User: The target is a DNA-binding protein, or one domain of it: MNNVKSYSPREQDYIRRVAGKVPADVMAAALGRTRNSLVNWANRHGISLRVPYGILKKHWPEYAEKMTKGGRNGAKER

The starting binder is a nanobody: QVQLVESGGGLVQAGGSLRLSCAASGSTFRIVYMGWYRQAPGKQRELVAAILTGGITLYGDFVKGRFTISRGNAKNTVYLQMNSLSVEDTAVYYCAAITVSRSGSLRLYWGQGTQVTVSS

Co-folded model of the target and the binder:
Amino acid sequence: MNNVKSYSPREQDYIRRVAGKVPADVMAAALGRTRNSLVNWANRHGISLRVPYGILKKHWPEYAEKMTKGGRNGAKER
Amino acid sequence: QVQLVESGGGLVQAGGSLRLSCAASGSTFRIVYMGWYRQAPGKQRELVAAILTGGITLYGDFVKGRFTISRGNAKNTVYLQMNSLSVEDTAVYYCAAITVSRSGSLRLYWGQGTQVTVSS
């Protein structure tokens, strides 16, 4: 089991470019990291991973449906 | 179940170019991520390039502008244009895809890989 303690400059740039546009679990999967690792890193660096509902509705309808159907316990930064 | 078919690998001289392609089939859920990873002997698999829904692209640090990921006209097809290849780019290149279910569950799929060998 890999214990990855740091994010590379490229990974950090990616997170900063896509924060607010891509759901956190998708970002984590794309980087090969756990959701918790990503969220903890973002919190330490003052980066909100919250994706506004308008963006979820337009580009991530599966996540938008979870919000409207009572997905109350999934998000950390909302 | 998603099937990923890579093609375009092979032997190329340093400084040369290759174009990899990956086509996904069999998915009943939306594919929200397609990308390329590589693994050289004795090394960990590392991200090369990816394209997400909405057109957002991501590249590994070592790419340094040499590679370009793009979508094909065919459904669920991506290409990796690899220019200015060097011996350090020798690896097995794997296509990957992430699907999202209607309930928001993610699944990651891998292709079998295609060998890229760069000779000096």

Where do they meet?

Advisor: Mostly on target helices, across Arg10 to Ala30 and His59 to Lys66. Numbering is sequential along each chain, not by an antibody scheme. Every structure and every shift in binding here is computed, not measured.

User: Binder Arg30, in CDR1, forms a salt bridge with target Glu62 and a hydrogen bond to the His59 backbone. What is the net effect of Arg30Gln?

Advisor: A large predicted loss in binding. The mutant cannot be placed reliably on the target, perhaps because neutral glutamine cannot replace the salt bridge.

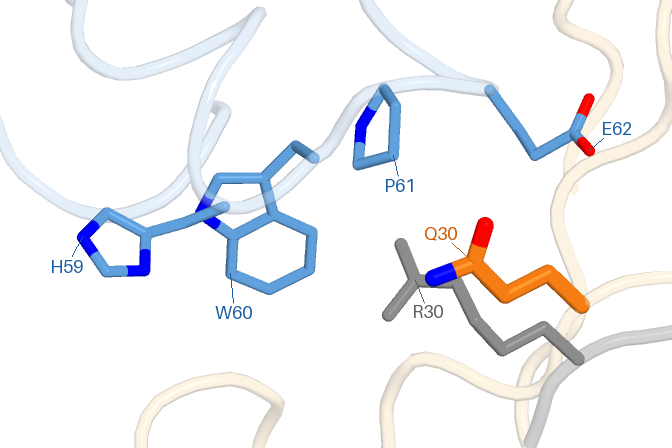
Arg30Gln near target His59 and Glu62, with the old side chain gray, the new one orange and target residues blue. Each close-up shows one of several predicted models, with close polar atoms joined by dashes; the text follows the consensus of the predictions, so the two can differ.

User: Binder Gly104, in CDR3, only grazes target Asp25, Glu62, Tyr63 and Lys66. Would Gly104Thr bind less well than the starting design?

Advisor: No, it is predicted to bind far better, and becomes the incumbent, the design that further changes build on. Threonine rests against target Glu62 and Tyr63 and hydrogen-bonds to Lys66, apparently filling space that glycine leaves empty.

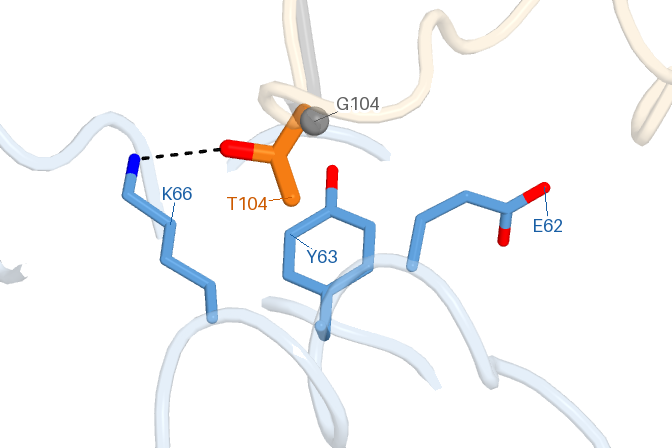
Gly104Thr with target Glu62, Tyr63 and Lys66.

User: Binder Leu58, in CDR2, lies against target Tyr14. Can Leu58Phe be regarded as beneficial?

Advisor: No, it is predicted to be inconsequential, so leucine stays. The ring touches target Tyr14 and Ala30, but binder Thr53 loses contact with target His59, possibly cancelling any gain.

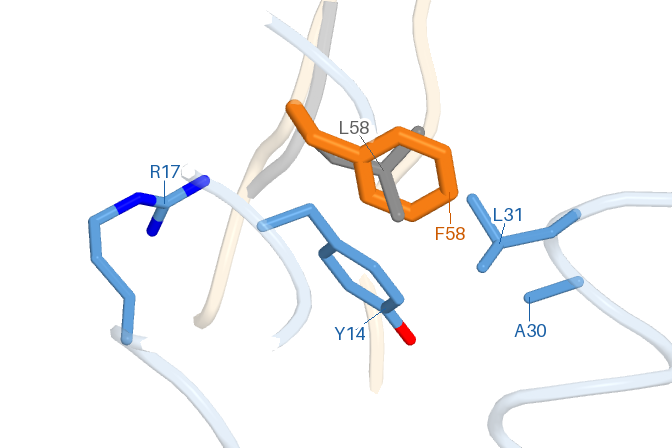
Leu58Phe with target Tyr14, Arg17 and Ala30.

User: Binder Leu106, in CDR3, contacts target Asp25 and Val26. How's binding affected by Leu106Arg?

Advisor: Negatively, in the prediction. Arginine keeps target Asp25 but trades Val26 for Ala29, and binder Thr104 loses its hydrogen bond to target Lys66. Nonpolar leucine probably suits the valine better.

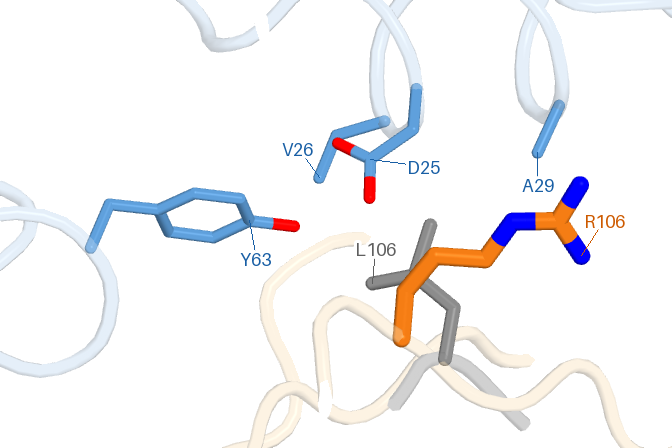
Leu106Arg with target Asp25, Val26 and Ala29.

User: Binder Thr104 touches target Glu62 and Tyr63 and hydrogen-bonds to Lys66. What is the net effect of Thr104Ser?

Advisor: A net loss in predicted binding. Serine makes the same contacts, so they don't explain it; threonine's methyl group may add packing or steady the loop.

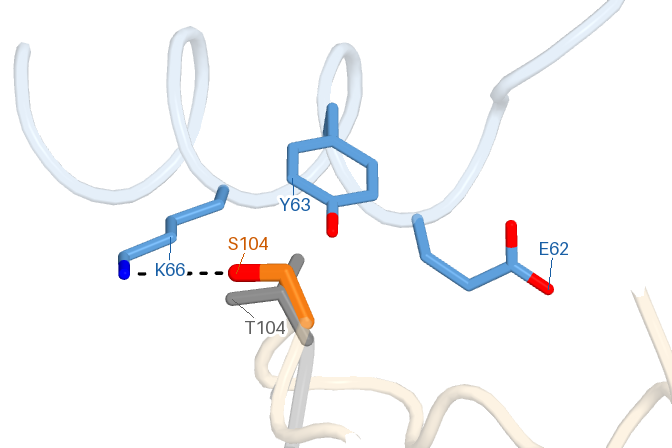
Thr104Ser with target Glu62, Tyr63 and Lys66.

User: Binder Val32, in CDR1, sits against target Trp60. Would Val32Leu bind less well than the incumbent?

Advisor: Yes, far less well, as modelled. Leucine reaches target Val26 as well as Trp60, but binder Thr53 loses target His59 and Trp60. The extra bulk seems to crowd out a neighbour.

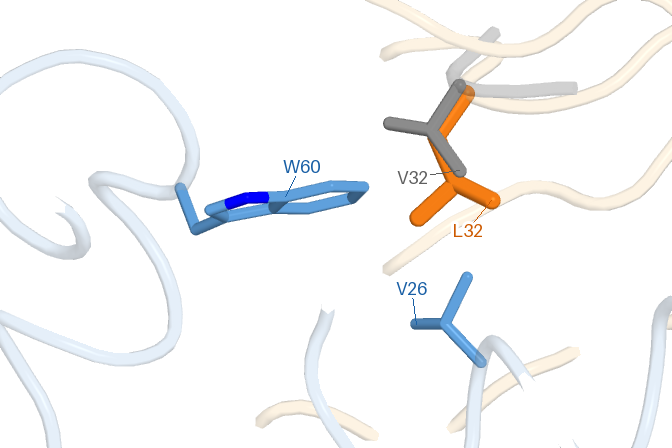
Val32Leu with target Val26 and Trp60.

User: Binder Ser103, in CDR3, just brushes target Lys66. Is Ser103Lys beneficial?

Advisor: No, computed binding is about the same. Lysine also hardly meets target Lys66, and probably faces solvent. Binder Tyr37 loses its hydrogen bond to the backbone of target Ala30 at no evident cost.

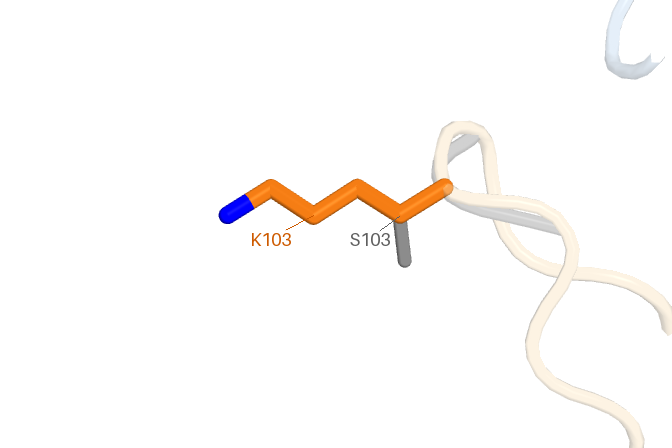
Ser103Lys, with no target residue near enough to draw.

User: Back at binder Arg30, with its links to target His59 and Glu62, how's binding affected by Arg30Tyr?

Advisor: Very negatively, by prediction. No trustworthy bound arrangement emerges. An aromatic ring, like an amide, appears unable to stand in for the long, positive side chain.

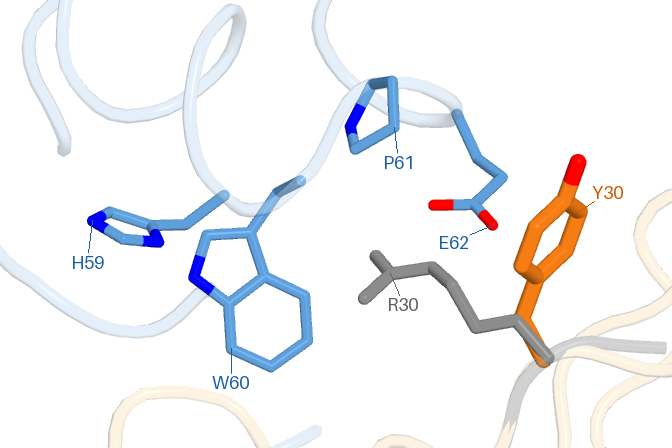
Arg30Tyr laid onto the earlier design's pose, near target His59 and Glu62.

User: Binder Val100, in CDR3, nestles against target Glu62 and Tyr63. What is the net effect of Val100Arg?

Advisor: A large computed loss. Arginine adds a salt bridge to target Glu62 and a hydrogen bond to Tyr63, but lies near positive Lys66. The binder shifts, its Arg30 losing the backbone hydrogen bond and its Thr104 the packing against target Glu62 and Tyr63. Bulk and repulsion likely outweigh the new bonds.

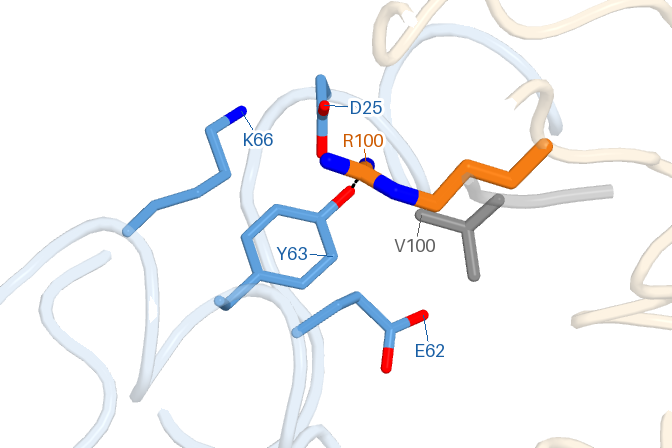
Val100Arg with target Glu62, Tyr63 and Lys66.

User: Binder Gly54, in CDR2, scarcely reaches target His59. Would Gly54Pro bind less well?

Advisor: No, it is expected to bind better, and joins Thr104 in the incumbent. Proline takes over the contact with target His59 from binder Thr53, and its ring may also stiffen the loop.

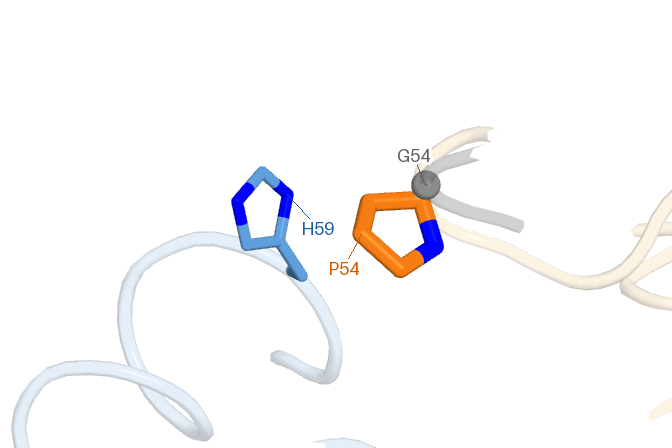
Gly54Pro with target His59.

User: Binder Ser103 has only that glancing contact with target Lys66. Can Ser103Gly be counted as beneficial?

Advisor: No, it is inconsequential in the prediction, and serine stays. Glycine makes no lasting contact, though binder Ile98 gains one with target Ala30. This side chain seems to matter little.

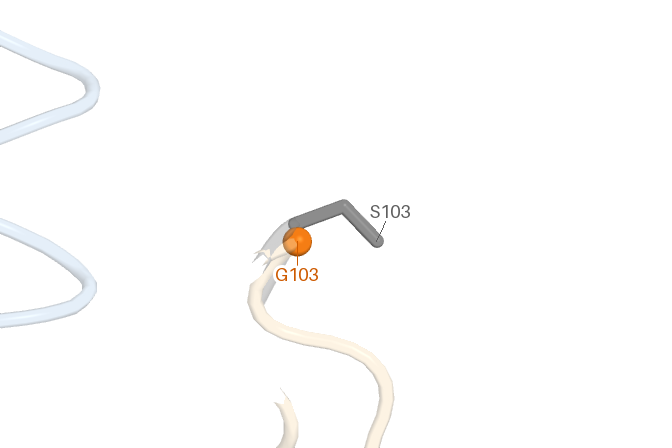
Ser103Gly, with no target residue near enough to draw.

User: Binder Tyr33, in CDR1, leans on target Ala30. How's binding affected by Tyr33Trp?

Advisor: Negatively, as computed. Tryptophan touches the same alanine, so the contacts leave the loss unexplained.

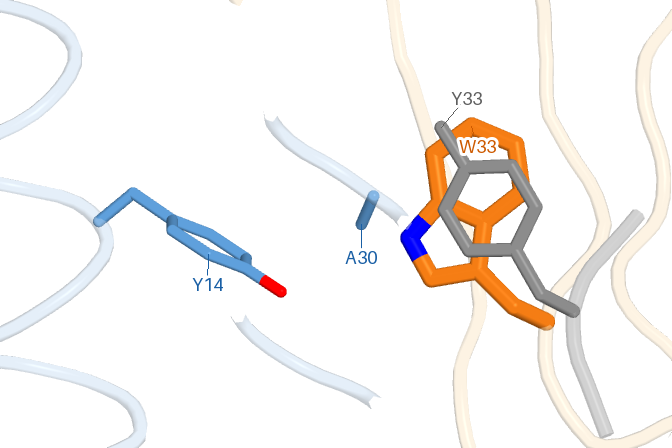
Tyr33Trp with target Tyr14 and Ala30.

User: Binder Leu58 still lies against target Tyr14. What is the net effect of Leu58Asp?

Advisor: A net gain in predicted binding, making this mutant the incumbent. Aspartate keeps target Tyr14 and adds a salt bridge to Arg10, although binder Thr104 loses its packing against target Lys66. Since phenylalanine makes no difference here, charge probably counts for more than bulk.

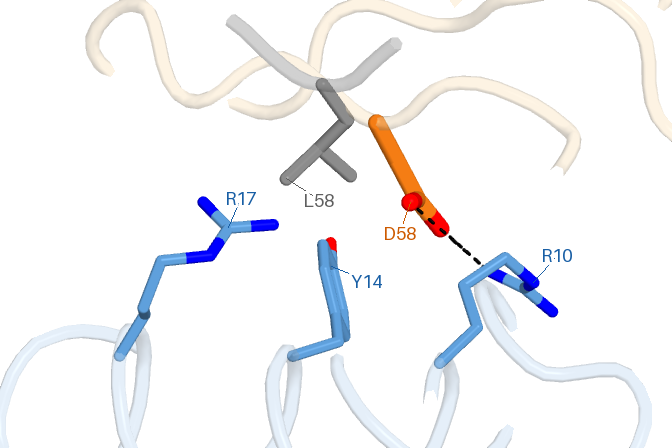
Leu58Asp with target Arg10, Tyr14 and Arg17.

User: Binder Ile56, in CDR2, touches target Val18 and Lys21. Would Ile56Trp bind less well?

Advisor: No, about as well by prediction, so isoleucine stays. Tryptophan keeps both contacts, and binder Thr104 again packs against target Lys66. There seems to be room for the ring but little reward.

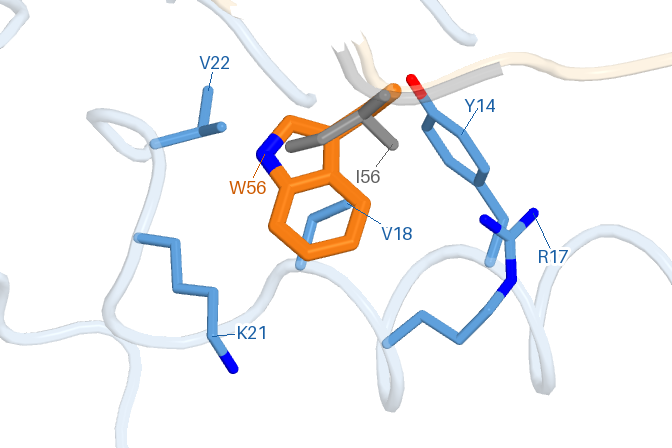
Ile56Trp with target Val18, Lys21 and Val22.

User: Is Ile56Tyr beneficial at that same contact with target Val18 and Lys21?

Advisor: No, it too is modelled as inconsequential, and the incumbent stands. Tyrosine adds target Val22, but isoleucine may already cover this patch adequately.

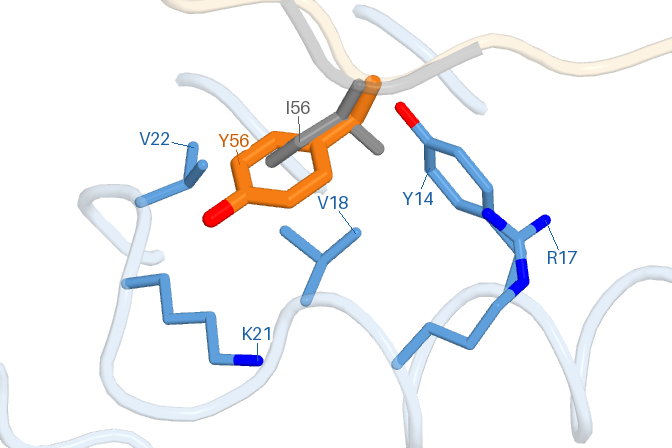
Ile56Tyr with target Val18, Lys21 and Val22.

User: Binder Tyr59, in CDR2, only skims target Arg10. How's binding affected by Tyr59Ser?

Advisor: Predicted binding falls sharply. Serine has no stable target contact, and binder Ile56, Thr57 and Asp58 lose their respective links to target Val18, Arg17 and Arg10, despite new contacts from the binder's framework residues Tyr37, Glu46 and Phe62. Tyr59 probably braces CDR2.

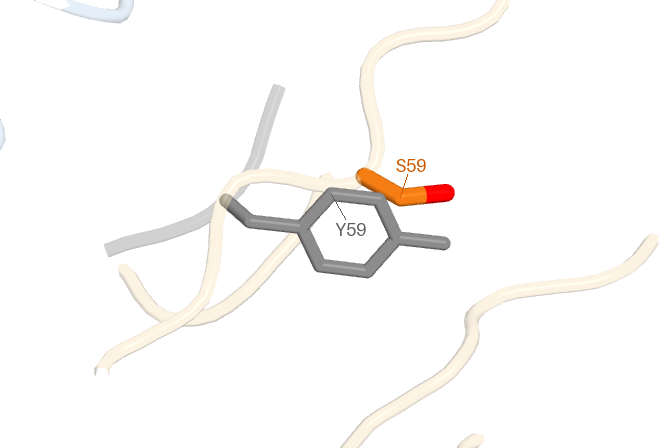
Tyr59Ser, with the old binder laid onto the new pose and no target residue near enough to draw.

User: Binder Thr104 still rests on target Glu62 and Tyr63 and bonds to Lys66. What is the net effect of Thr104Trp?

Advisor: A large predicted loss. Tryptophan touches all three plus target Arg78, and hydrogen-bonds to the Glu62 backbone instead of Lys66; binder Asp58 also pairs with target Arg17. The added contacts don't explain the loss, but the ring may be too large to fit comfortably.

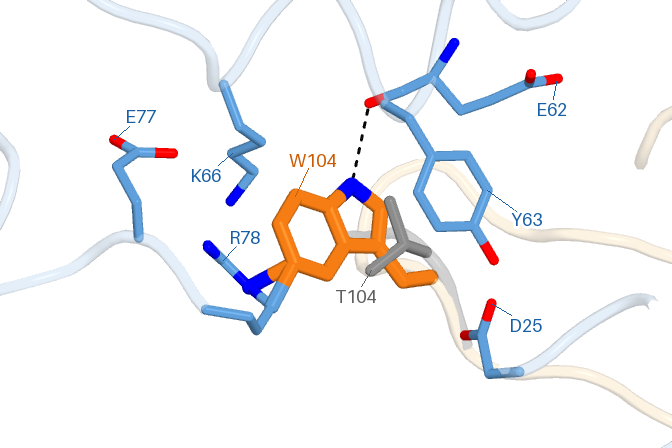
Thr104Trp with target Glu62, Tyr63, Lys66 and Arg78.

User: Binder Ile98, in CDR3, sits on target Ala29. Can Ile98Arg be regarded as beneficial?

Advisor: No, it is predicted to be detrimental. Arginine keeps that contact and hydrogen-bonds to the alanine's backbone, while binder Asp58 gains a salt bridge to target Arg17. Placing a charge against a nonpolar patch may cost more than those bonds return.

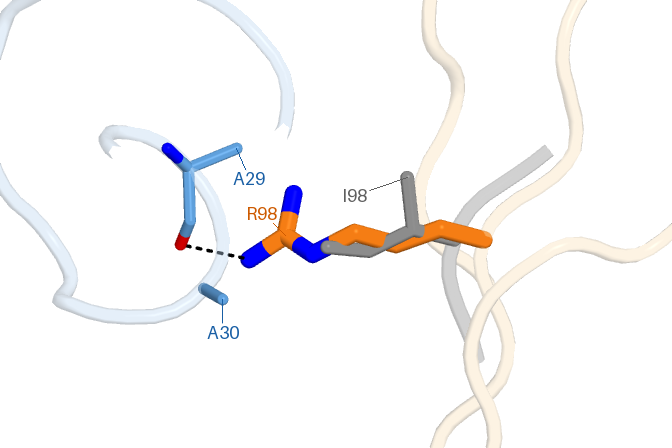
Ile98Arg with target Ala29 and Ala30.

User: Which design comes out best?

Advisor: Gly54Pro/Leu58Asp/Gly104Thr, with a confidently modelled interface and far better predicted binding than the start: QVQLVESGGGLVQAGGSLRLSCAASGSTFRIVYMGWYRQAPGKQRELVAAILTPGITDYGDFVKGRFTISRGNAKNTVYLQMNSLSVEDTAVYYCAAITVSRSTSLRLYWGQGTQVTVSS

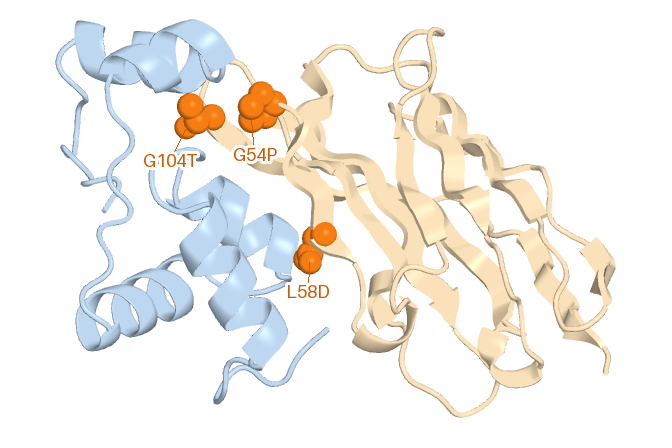
The final complex, target pale blue and binder pale orange, with Gly54Pro/Leu58Asp/Gly104Thr as orange spheres.

User: What does this target want from a binder?

Advisor: The predictions favor complementary charges at two points: binder Arg30 for target Glu62, and binder Asp58 for target Arg10. They also favor compact side chains along target His59 to Lys66, supplied by binder Pro54, Val32, Val100 and especially Thr104, which both packs and hydrogen-bonds. Binder Leu106, Ile98 and Tyr33 suit the nonpolar patch of target Val26, Ala29 and Ala30, and binder Tyr59 is worth keeping as a likely support for CDR2. Binder positions 56 and 103 tolerate the changes tried.

In the binder, the predictions argue against removing the charge at 30, adding bulk at 32 or 33, putting serine or tryptophan at 104, and putting arginine at 98, 100 or 106, even where such changes add contacts.